# Exploring a minibinder's interface with Plasmodium relictum gamete antigen 27/25

The surface that this 87-residue minibinder covered on putative gamete antigen 27/25 of Plasmodium relictum was mostly helical, with aromatic and aliphatic side chains bordered by polar and charged ones. The binder met it mainly through its first two helices. All structures and binding effects described here were computed, not measured in a laboratory.

Target sequence: MNDPVKQEDMACGGDPSFEECKLASNVELEITLRYLYKLKEESNDEAKKEAVVNYDAIVKEIANFEKQCKYKVREAMLYTMSFRISSRLSDYIFDEPLTDEYCLKLKEIFNMEEKIFQKVFLEVLEKDDVRERKKIIDNVNLIKSYLREKEKSMGITLSEQKLQNAALRIGGFICDLISLTIVPSKNFPIEPDDDNPPS

Starting binder, the first lead: NKIVAQALSLLQYYAKYQKPQRMLYPIVLFLNFLLKENRESEDYDEEIDEEIQELIKQASKSIDEKSDENYDEIYDSVVEVAEKMIQ

Backbone model:
Amino acid sequence: MNDPVKQEDMACGGDPSFEECKLASNVELEITLRYLYKLKEESNDEAKKEAVVNYDAIVKEIANFEKQCKYKVREAMLYTMSFRISSRLSDYIFDEPLTDEYCLKLKEIFNMEEKIFQKVFLEVLEKDDVRERKKIIDNVNLIKSYLREKEKSMGITLSEQKLQNAALRIGGFICDLISLTIVPSKNFPIEPDDDNPPS
Amino acid sequence: NKIVAQALSLLQYYAKYQKPQRMLYPIVLFLNFLLKENRESEDYDEEIDEEIQELIKQASKSIDEKSDENYDEIYDSVVEVAEKMIQ
């Protein structure tokens, strides 16, 4: 099978197409879901805690996907992809037992993040000017507002910190794909954490 | 090491927007990445390896205890080790 999107091709001579970036995000989502079900197989919380931050294990899962699906992840993106996979999973896997029902709920949440990524990425690609693109990428509150609208239509409610983390992952992924450096906005407010009091 | 510098920049970006207890998992992932990079380097440094492993233990203990008392010390040490590897 011809690999339709390679990171090398996306970096060469211009912006990636929306379809190339949509494929890249679908790949990261699929790898995230494969690793989620691997964590579901773990018998205890200590093993899950170690596995969710095990860079080598996540890279192995990426490599297994590459071999099985004939897709190549750029060497420069292995860490940032692994970071986002780990970040996304660690937001959720300790909230409830990883039953089949809960994992299906997580799949819906991750699909929501995917759709908001696509929306934000289209808006970024519509701008020619790098500074206008960074205004969108760095506007975490705007991205969170898109996530809040979508969660209402799905009948779910995420904490402010989970929405903020999803927005940071979306912005970071876009920066990876269009080769921009992530820089915090000077005027970007830090949201209070109302999600996890110490238990 | 350009990849380590990029990874550190990402960690520091998240640290500006995250509470300490939320940063402990990203820190451990980053430390596991540093451990792999050092062990695969032609210039493997045993002292850095031991330093990373100790930081993993400290951060993991903070996760288990659900405590952020030592967060600033852990974070500063993680940055320092990463900067040694960037040299």
């Amino acid at each position: 099978m011809n690999d339709p999107v390679k990171q090398e091709d996306m970096a060469c001579g211009g912006d990636p197409s929306f379809e190339e970036c949509k494929l890249a995000s679908n790949v990261e989502l699929e790898i995230t879901l494969r690793y989620l079900y691997k964590l579901k197989e773990e018998s205890n919380d200590e093993a899950k805690k170690e596995a969710v931050v095990n860079y080598d294990a996540i890279v192995k899962e990426i490599a297994n996907f590459e071999k099985q699906c004939k897709y190549k992840v750029r060497e420069a993106m292995l860490y940032t992809m692994s970071f986002r996979i780990s970040s996304r999973l660690s937001d959720y896997i300790f909230d409830e037992p990883l039953t089949d029902e809960y994992c299906l709920k997580l799949k819906e949440i991750f699909n929501m993040e995917e759709k908001i990524f696509q929306k934000v990425f289209l808006e970024v690609l519509e701008k020619d000017d790098v500074r206008e693109r960074k205004k969108i990428i760095d506007n975490v509150n705007l991205i969170k507002s898109y996530l809040r609208e979508k969660e209402k239509s799905m009948g779910i409610t995420l904490s402010e910190q989970k929405l903020q983390n999803a927005a940071l992952r979306i912005g970071g992924f876009i920066c990876d794909l269009i080769s921009l450096t992530i820089v915090p906005s000077k005027n970007f407010p830090i949201e209070p954490d109302d999600d996890n009091p110490p238990s | 090491n350009k990849i380590v510098a990029q990874a550190l920049s990402l960690l520091q970006y998240y640290a500006k927007y995250q509470k300490p207890q939320r940063m402990l998992y990203p820190i451990v992932l980053f430390l596991n990445f540093l451990l792999k990079e050092n062990r695969e380097s032609e210039d493997y440094d045993e002292e850095i390896d031991e330093e990373i492993q100790e930081l993993i233990k400290q951060a993991s203990k903070s996760i288990d205890e659900k405590s952020d008392e030592n967060y600033d010390e852990i974070y500063d040490s993680v940055v320092e080790v990463a900067e040694k590897m960037i040299q």

## 1. V28I

With V28I, the interface was predicted to be about as good as the current lead's. Valine and isoleucine at this helix 2 position both touched only target V53, so the extra carbon found no new partner. The change was not kept.

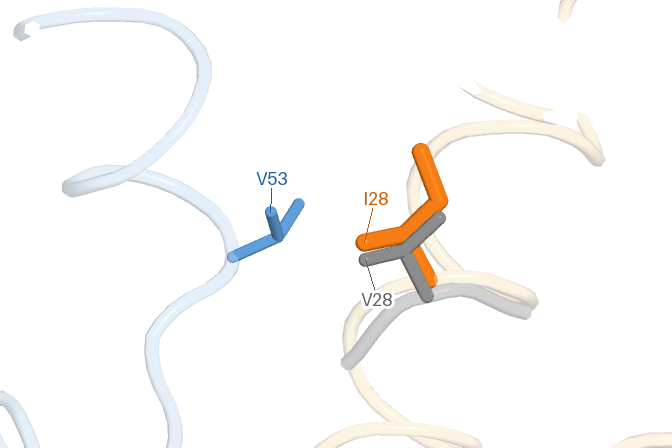
V28I beside target V53, with the old side chain gray, the new one orange and target residues blue. Here and below, any dashes link polar atoms that lie close in one sampled model; the discussion ignores those that don't recur across predictions.

## 2. Y14R

Introducing Y14R was predicted to weaken binding greatly, and it was dropped. In helix 1, the tyrosine had rested against target F83 and L168. Arginine yielded no reliable binding arrangement, perhaps because a flexible, charged chain suited those hydrophobic neighbours poorly.

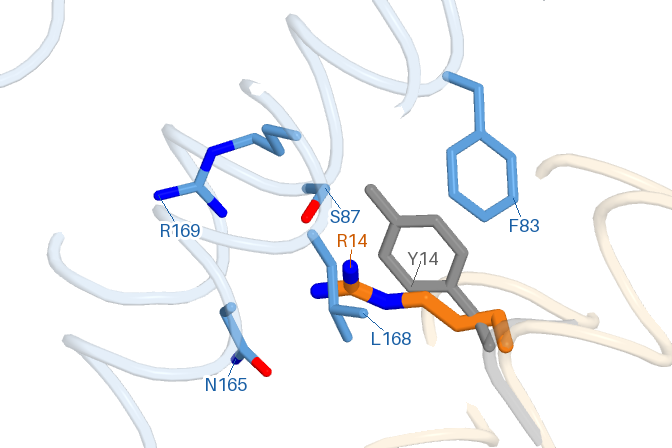
Y14R overlaid on the earlier pose, with target F83, L168 and R169.

## 3. Y25G

With Y25G, the modelled association deteriorated sharply, so the lead stood. The helix 2 tyrosine had covered target V52, V53, S90 and F94, whereas glycine only grazed V53. The binder shifted, gaining contacts with target E75 and Y79 but losing others with I182 and P184.

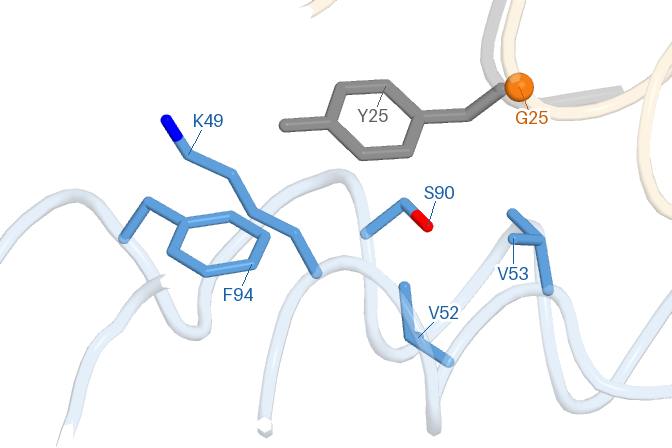
Y25G with target V52, V53, S90 and F94.

## 4. E37K

With E37K, the binder was predicted to bind more tightly, and this design became the current lead. Neither residue at this helix 2 position touched the target consistently, and binder Y17 lost its contact with target P184. The contacts did not explain the gain.

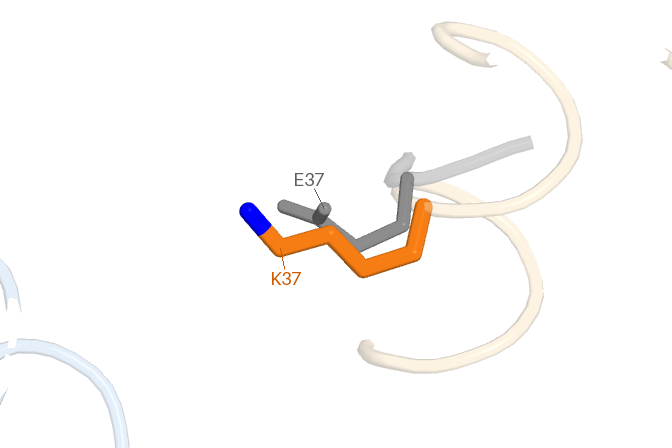
E37K, with no target residue close enough to be drawn.

## 5. L29Q

The L29Q form performed far worse than the current lead in the prediction and was discarded. The helix 2 leucine had nestled among target V53, Y55, F83 and S86, while glutamine merely brushed Y55 and S82. Binder A7, Y14 and Q18 also lost contacts. A polar amide probably fitted this largely hydrophobic pocket badly.

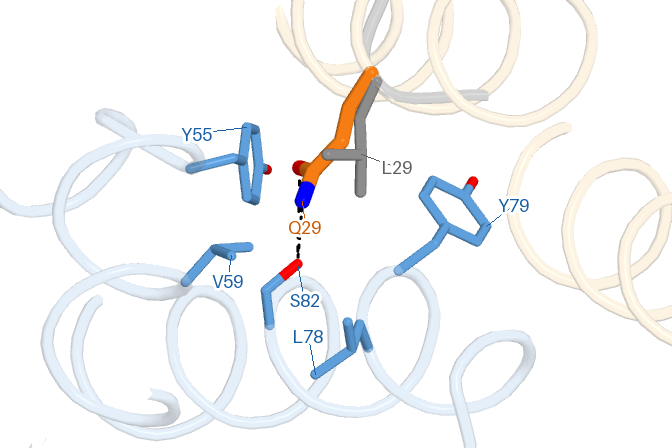
L29Q near target Y55, Y79 and S82, with the old binder overlaid on the new pose.

## 6. L29V

L29V loosened the predicted hold greatly and was also rejected. No dependable placement of the binder emerged. Valine is hydrophobic but shorter than leucine, suggesting that the pocket between target V53, Y55 and F83 needed reach as well as nonpolar character.

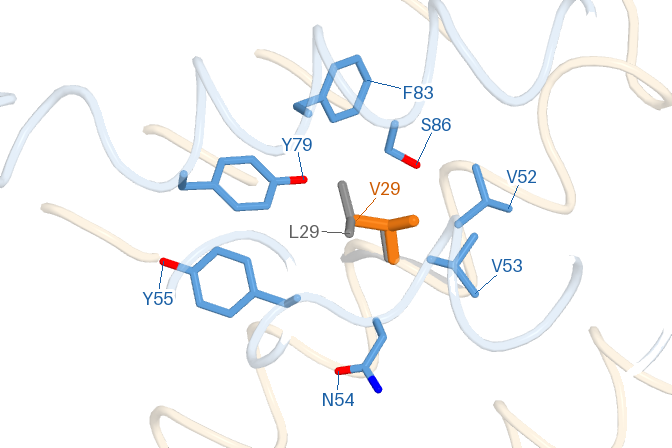
L29V overlaid on the earlier pose, with target V53, Y55, F83 and S86.

## 7. A7K

The computed interface for A7K was far poorer than the current lead's, so alanine stayed. This small helix 1 residue had sat against target Y79. With lysine the complex could not be modelled confidently, possibly because the long chain had no room.

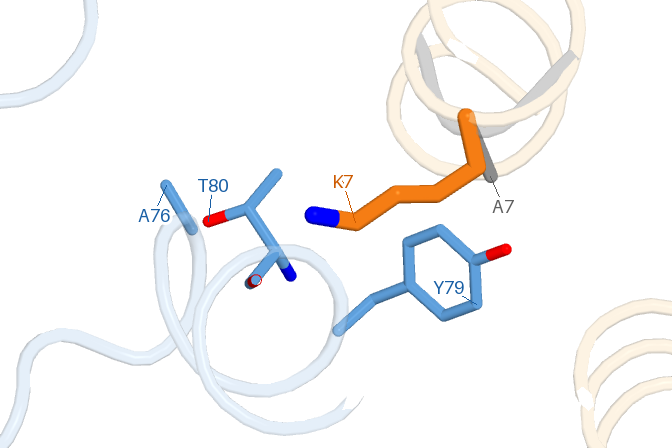
A7K overlaid on the earlier pose, with target A76, Y79 and T80.

## 8. R22A

Introducing R22A was expected to improve binding, and it joined E37K in the current lead. The helix 2 arginine had formed a salt bridge with target D91 but also lay near positively charged K162. Alanine retained only the packing against target Q161, and binder Q18 lost a hydrogen bond to that residue. Relief of repulsion may have outweighed the lost bonds.

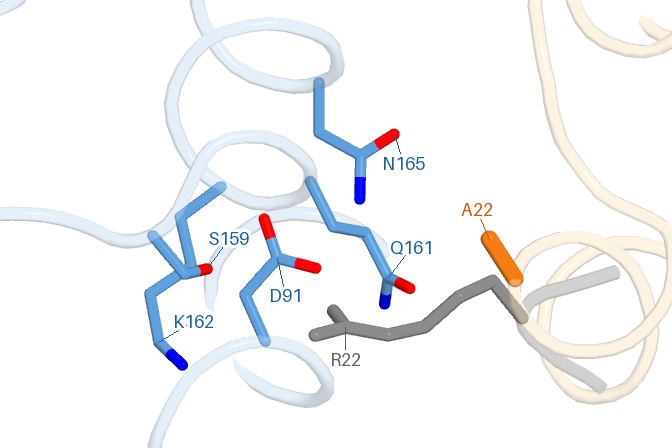
R22A with target D91, Q161 and K162.

## 9. Y25A

With Y25A, the predicted association deteriorated greatly, and tyrosine was retained. Alanine made only glancing contact with target V53 and S90 and no longer reached V52 or F94. Since alanine favors helices, the similar outcome with glycine probably reflected the missing ring more than backbone flexibility.

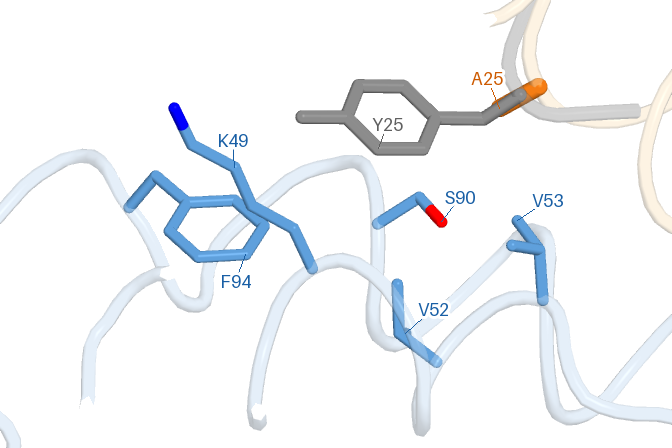
Y25A with target V52, V53, S90 and F94.

## 10. L29F

With L29F, the binder gripped the target more tightly in the model, and the change entered the current lead. Phenylalanine kept leucine's contacts with target V53, Y55, F83 and S86 and added Y79 and S82. Elsewhere, binder L10 gained contact with Y79, and binder Q18 bonded to the backbone of target Q161. The ring apparently filled an aromatic-lined space better than the smaller residues had.

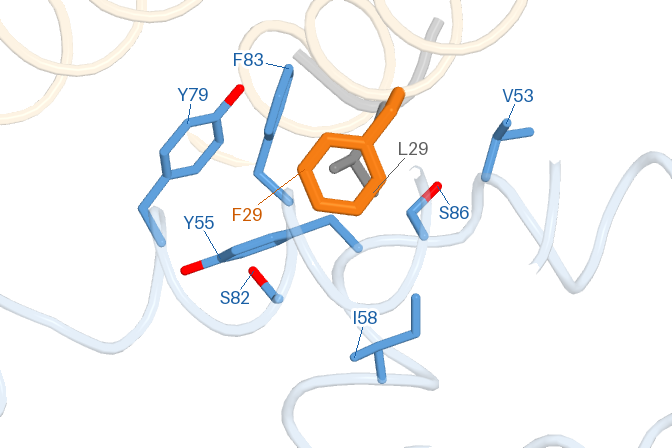
L29F among target V53, Y55, Y79, S82, F83 and S86.

## 11. F33Y

The F33Y form was predicted to perform on a par with the current lead and was not adopted. Both rings at this helix 2 position lay against target Y55 and Y79. The added hydroxyl seemed tolerated but made no new bond to the target.

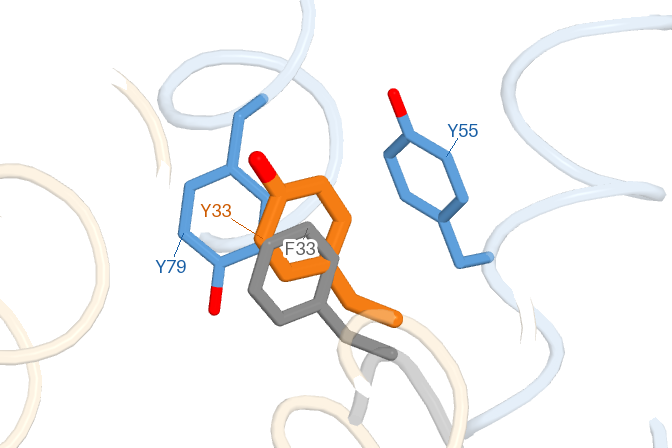
F33Y with target Y55 and Y79.

## 12. L10F

L10F made the modelled hold looser, so leucine stayed. In helix 1, leucine had touched target Y79, T80 and F83, while phenylalanine exchanged Y79 for I182. Binder Y17 gained target F188, but binder Q18 lost its bond to Q161. The larger ring seemed to rearrange the packing without improving the fit.

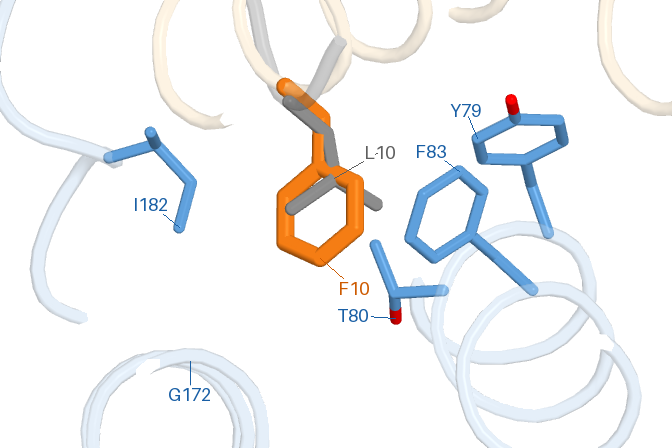
L10F with target Y79, T80, F83 and I182.

## 13. A7V

The interface with A7V was predicted to be far worse than the current lead's, and it was set aside. Valine still touched target Y79, but binder Y14 lost its hydrogen bond to the R169 backbone, and binder Q18 lost interactions with target Q161 and Q164. Together with the lysine result, this suggested that extra bulk here unseated helix 1.

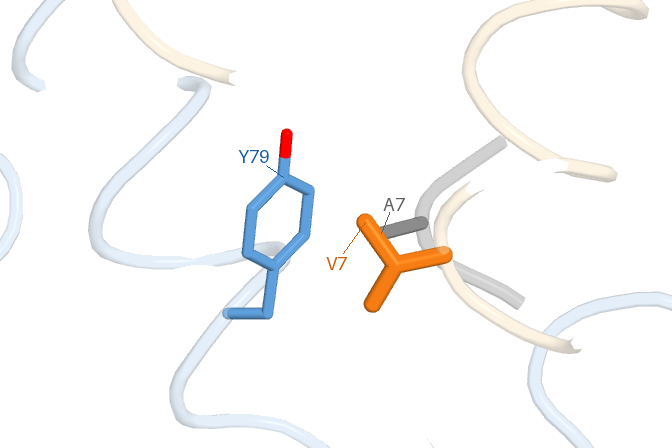
A7V beside target Y79.

## 14. N32T

Introducing N32T was expected to leave binding about the same, and the lead was unchanged. The helix 2 asparagine had hydrogen-bonded to the backbone of target V53. Threonine did likewise, also bonding to the Y55 backbone and touching N54, while binder Q18 lost its bond to Q161. The added local contacts brought no net advantage.

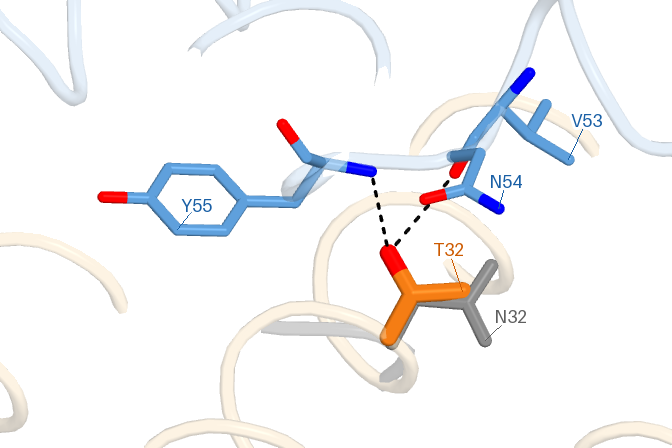
N32T with target V53, N54 and Y55.

## 15. F33I

With F33I, the computed association deteriorated markedly, so phenylalanine remained. Isoleucine still touched target Y55 and Y79, and binder Q18 lost its bond to Q161. That loss had been tolerated with N32T, so the likelier cause was a branched chain fitting the two tyrosines less well than a flat ring.

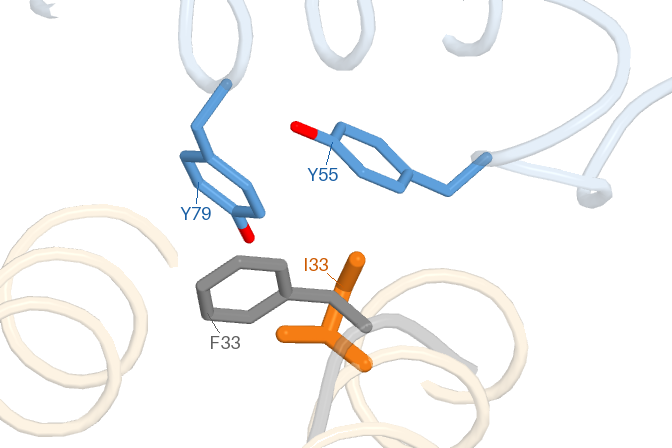
F33I with target Y55 and Y79.

## 16. K36S

With K36S, the binder was predicted to bind just as tightly, and the change was not carried forward. In helix 2, lysine had touched target Y55 and formed a salt bridge with D56. Serine kept the Y55 contact and hydrogen-bonded to D56, which apparently served equally well.

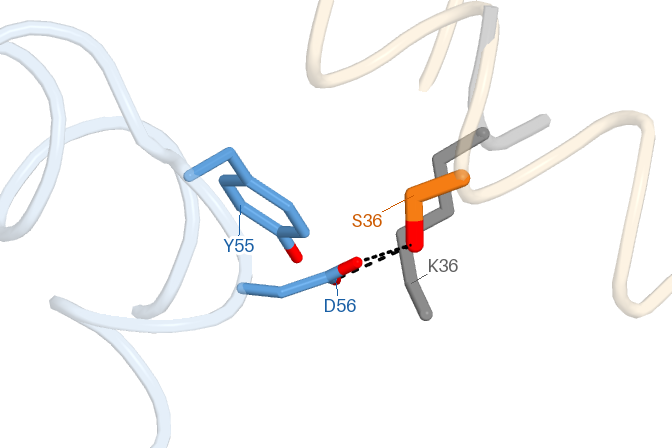
K36S with target Y55 and D56.

## 17. F33H

The F33H form performed worse than the current lead in the prediction and was not kept. Histidine touched target Y55 and Y79, as phenylalanine had. Its smaller, more polar ring plausibly offered less hydrophobic surface, though it cost less than isoleucine.

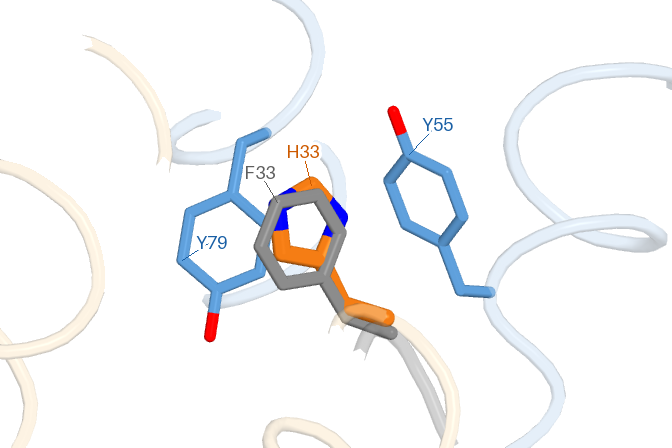
F33H with target Y55 and Y79.

## What the predictions favor for this target

The best design carried R22A + L29F + E37K. It was predicted to bind far better than the starting binder, with a confidently modelled interface.

Final sequence: NKIVAQALSLLQYYAKYQKPQAMLYPIVFFLNFLLKKNRESEDYDEEIDEEIQELIKQASKSIDEKSDENYDEIYDSVVEVAEKMIQ

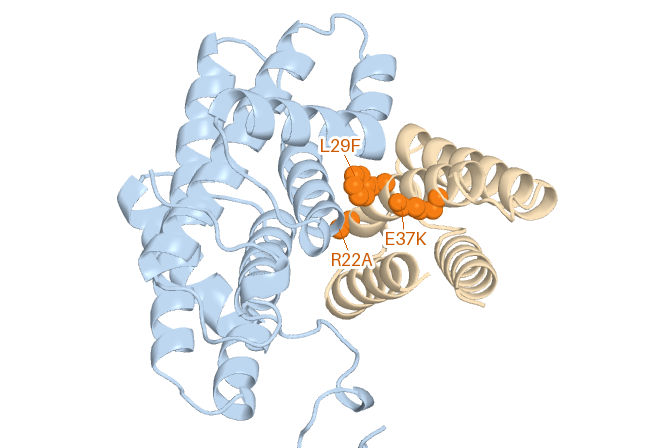
The final complex, with the target pale blue, the binder pale orange and side chains that differ from the start as orange spheres.

The predictions favored an interface built on aromatic binder residues: Y14 against target F83 and L168, Y25 across target V52, V53, S90 and F94, and F29 in the pocket lined by target Y55, Y79 and F83. Binder position 33 did best with phenylalanine or tyrosine against target Y55 and Y79. Size had limits in helix 1, where alanine suited position 7 and leucine suited position 10.

Near target K162, binder position 22 fared better with alanine than arginine. Lysine was favored over glutamate at binder position 37, for unclear reasons. Binder positions 28, 32 and 36 each tolerated the one alternative tried.

The models argued against arginine at binder position 14, removing the ring at 25, a shorter or polar residue at 29, isoleucine or histidine at 33, and added bulk at 7 or 10.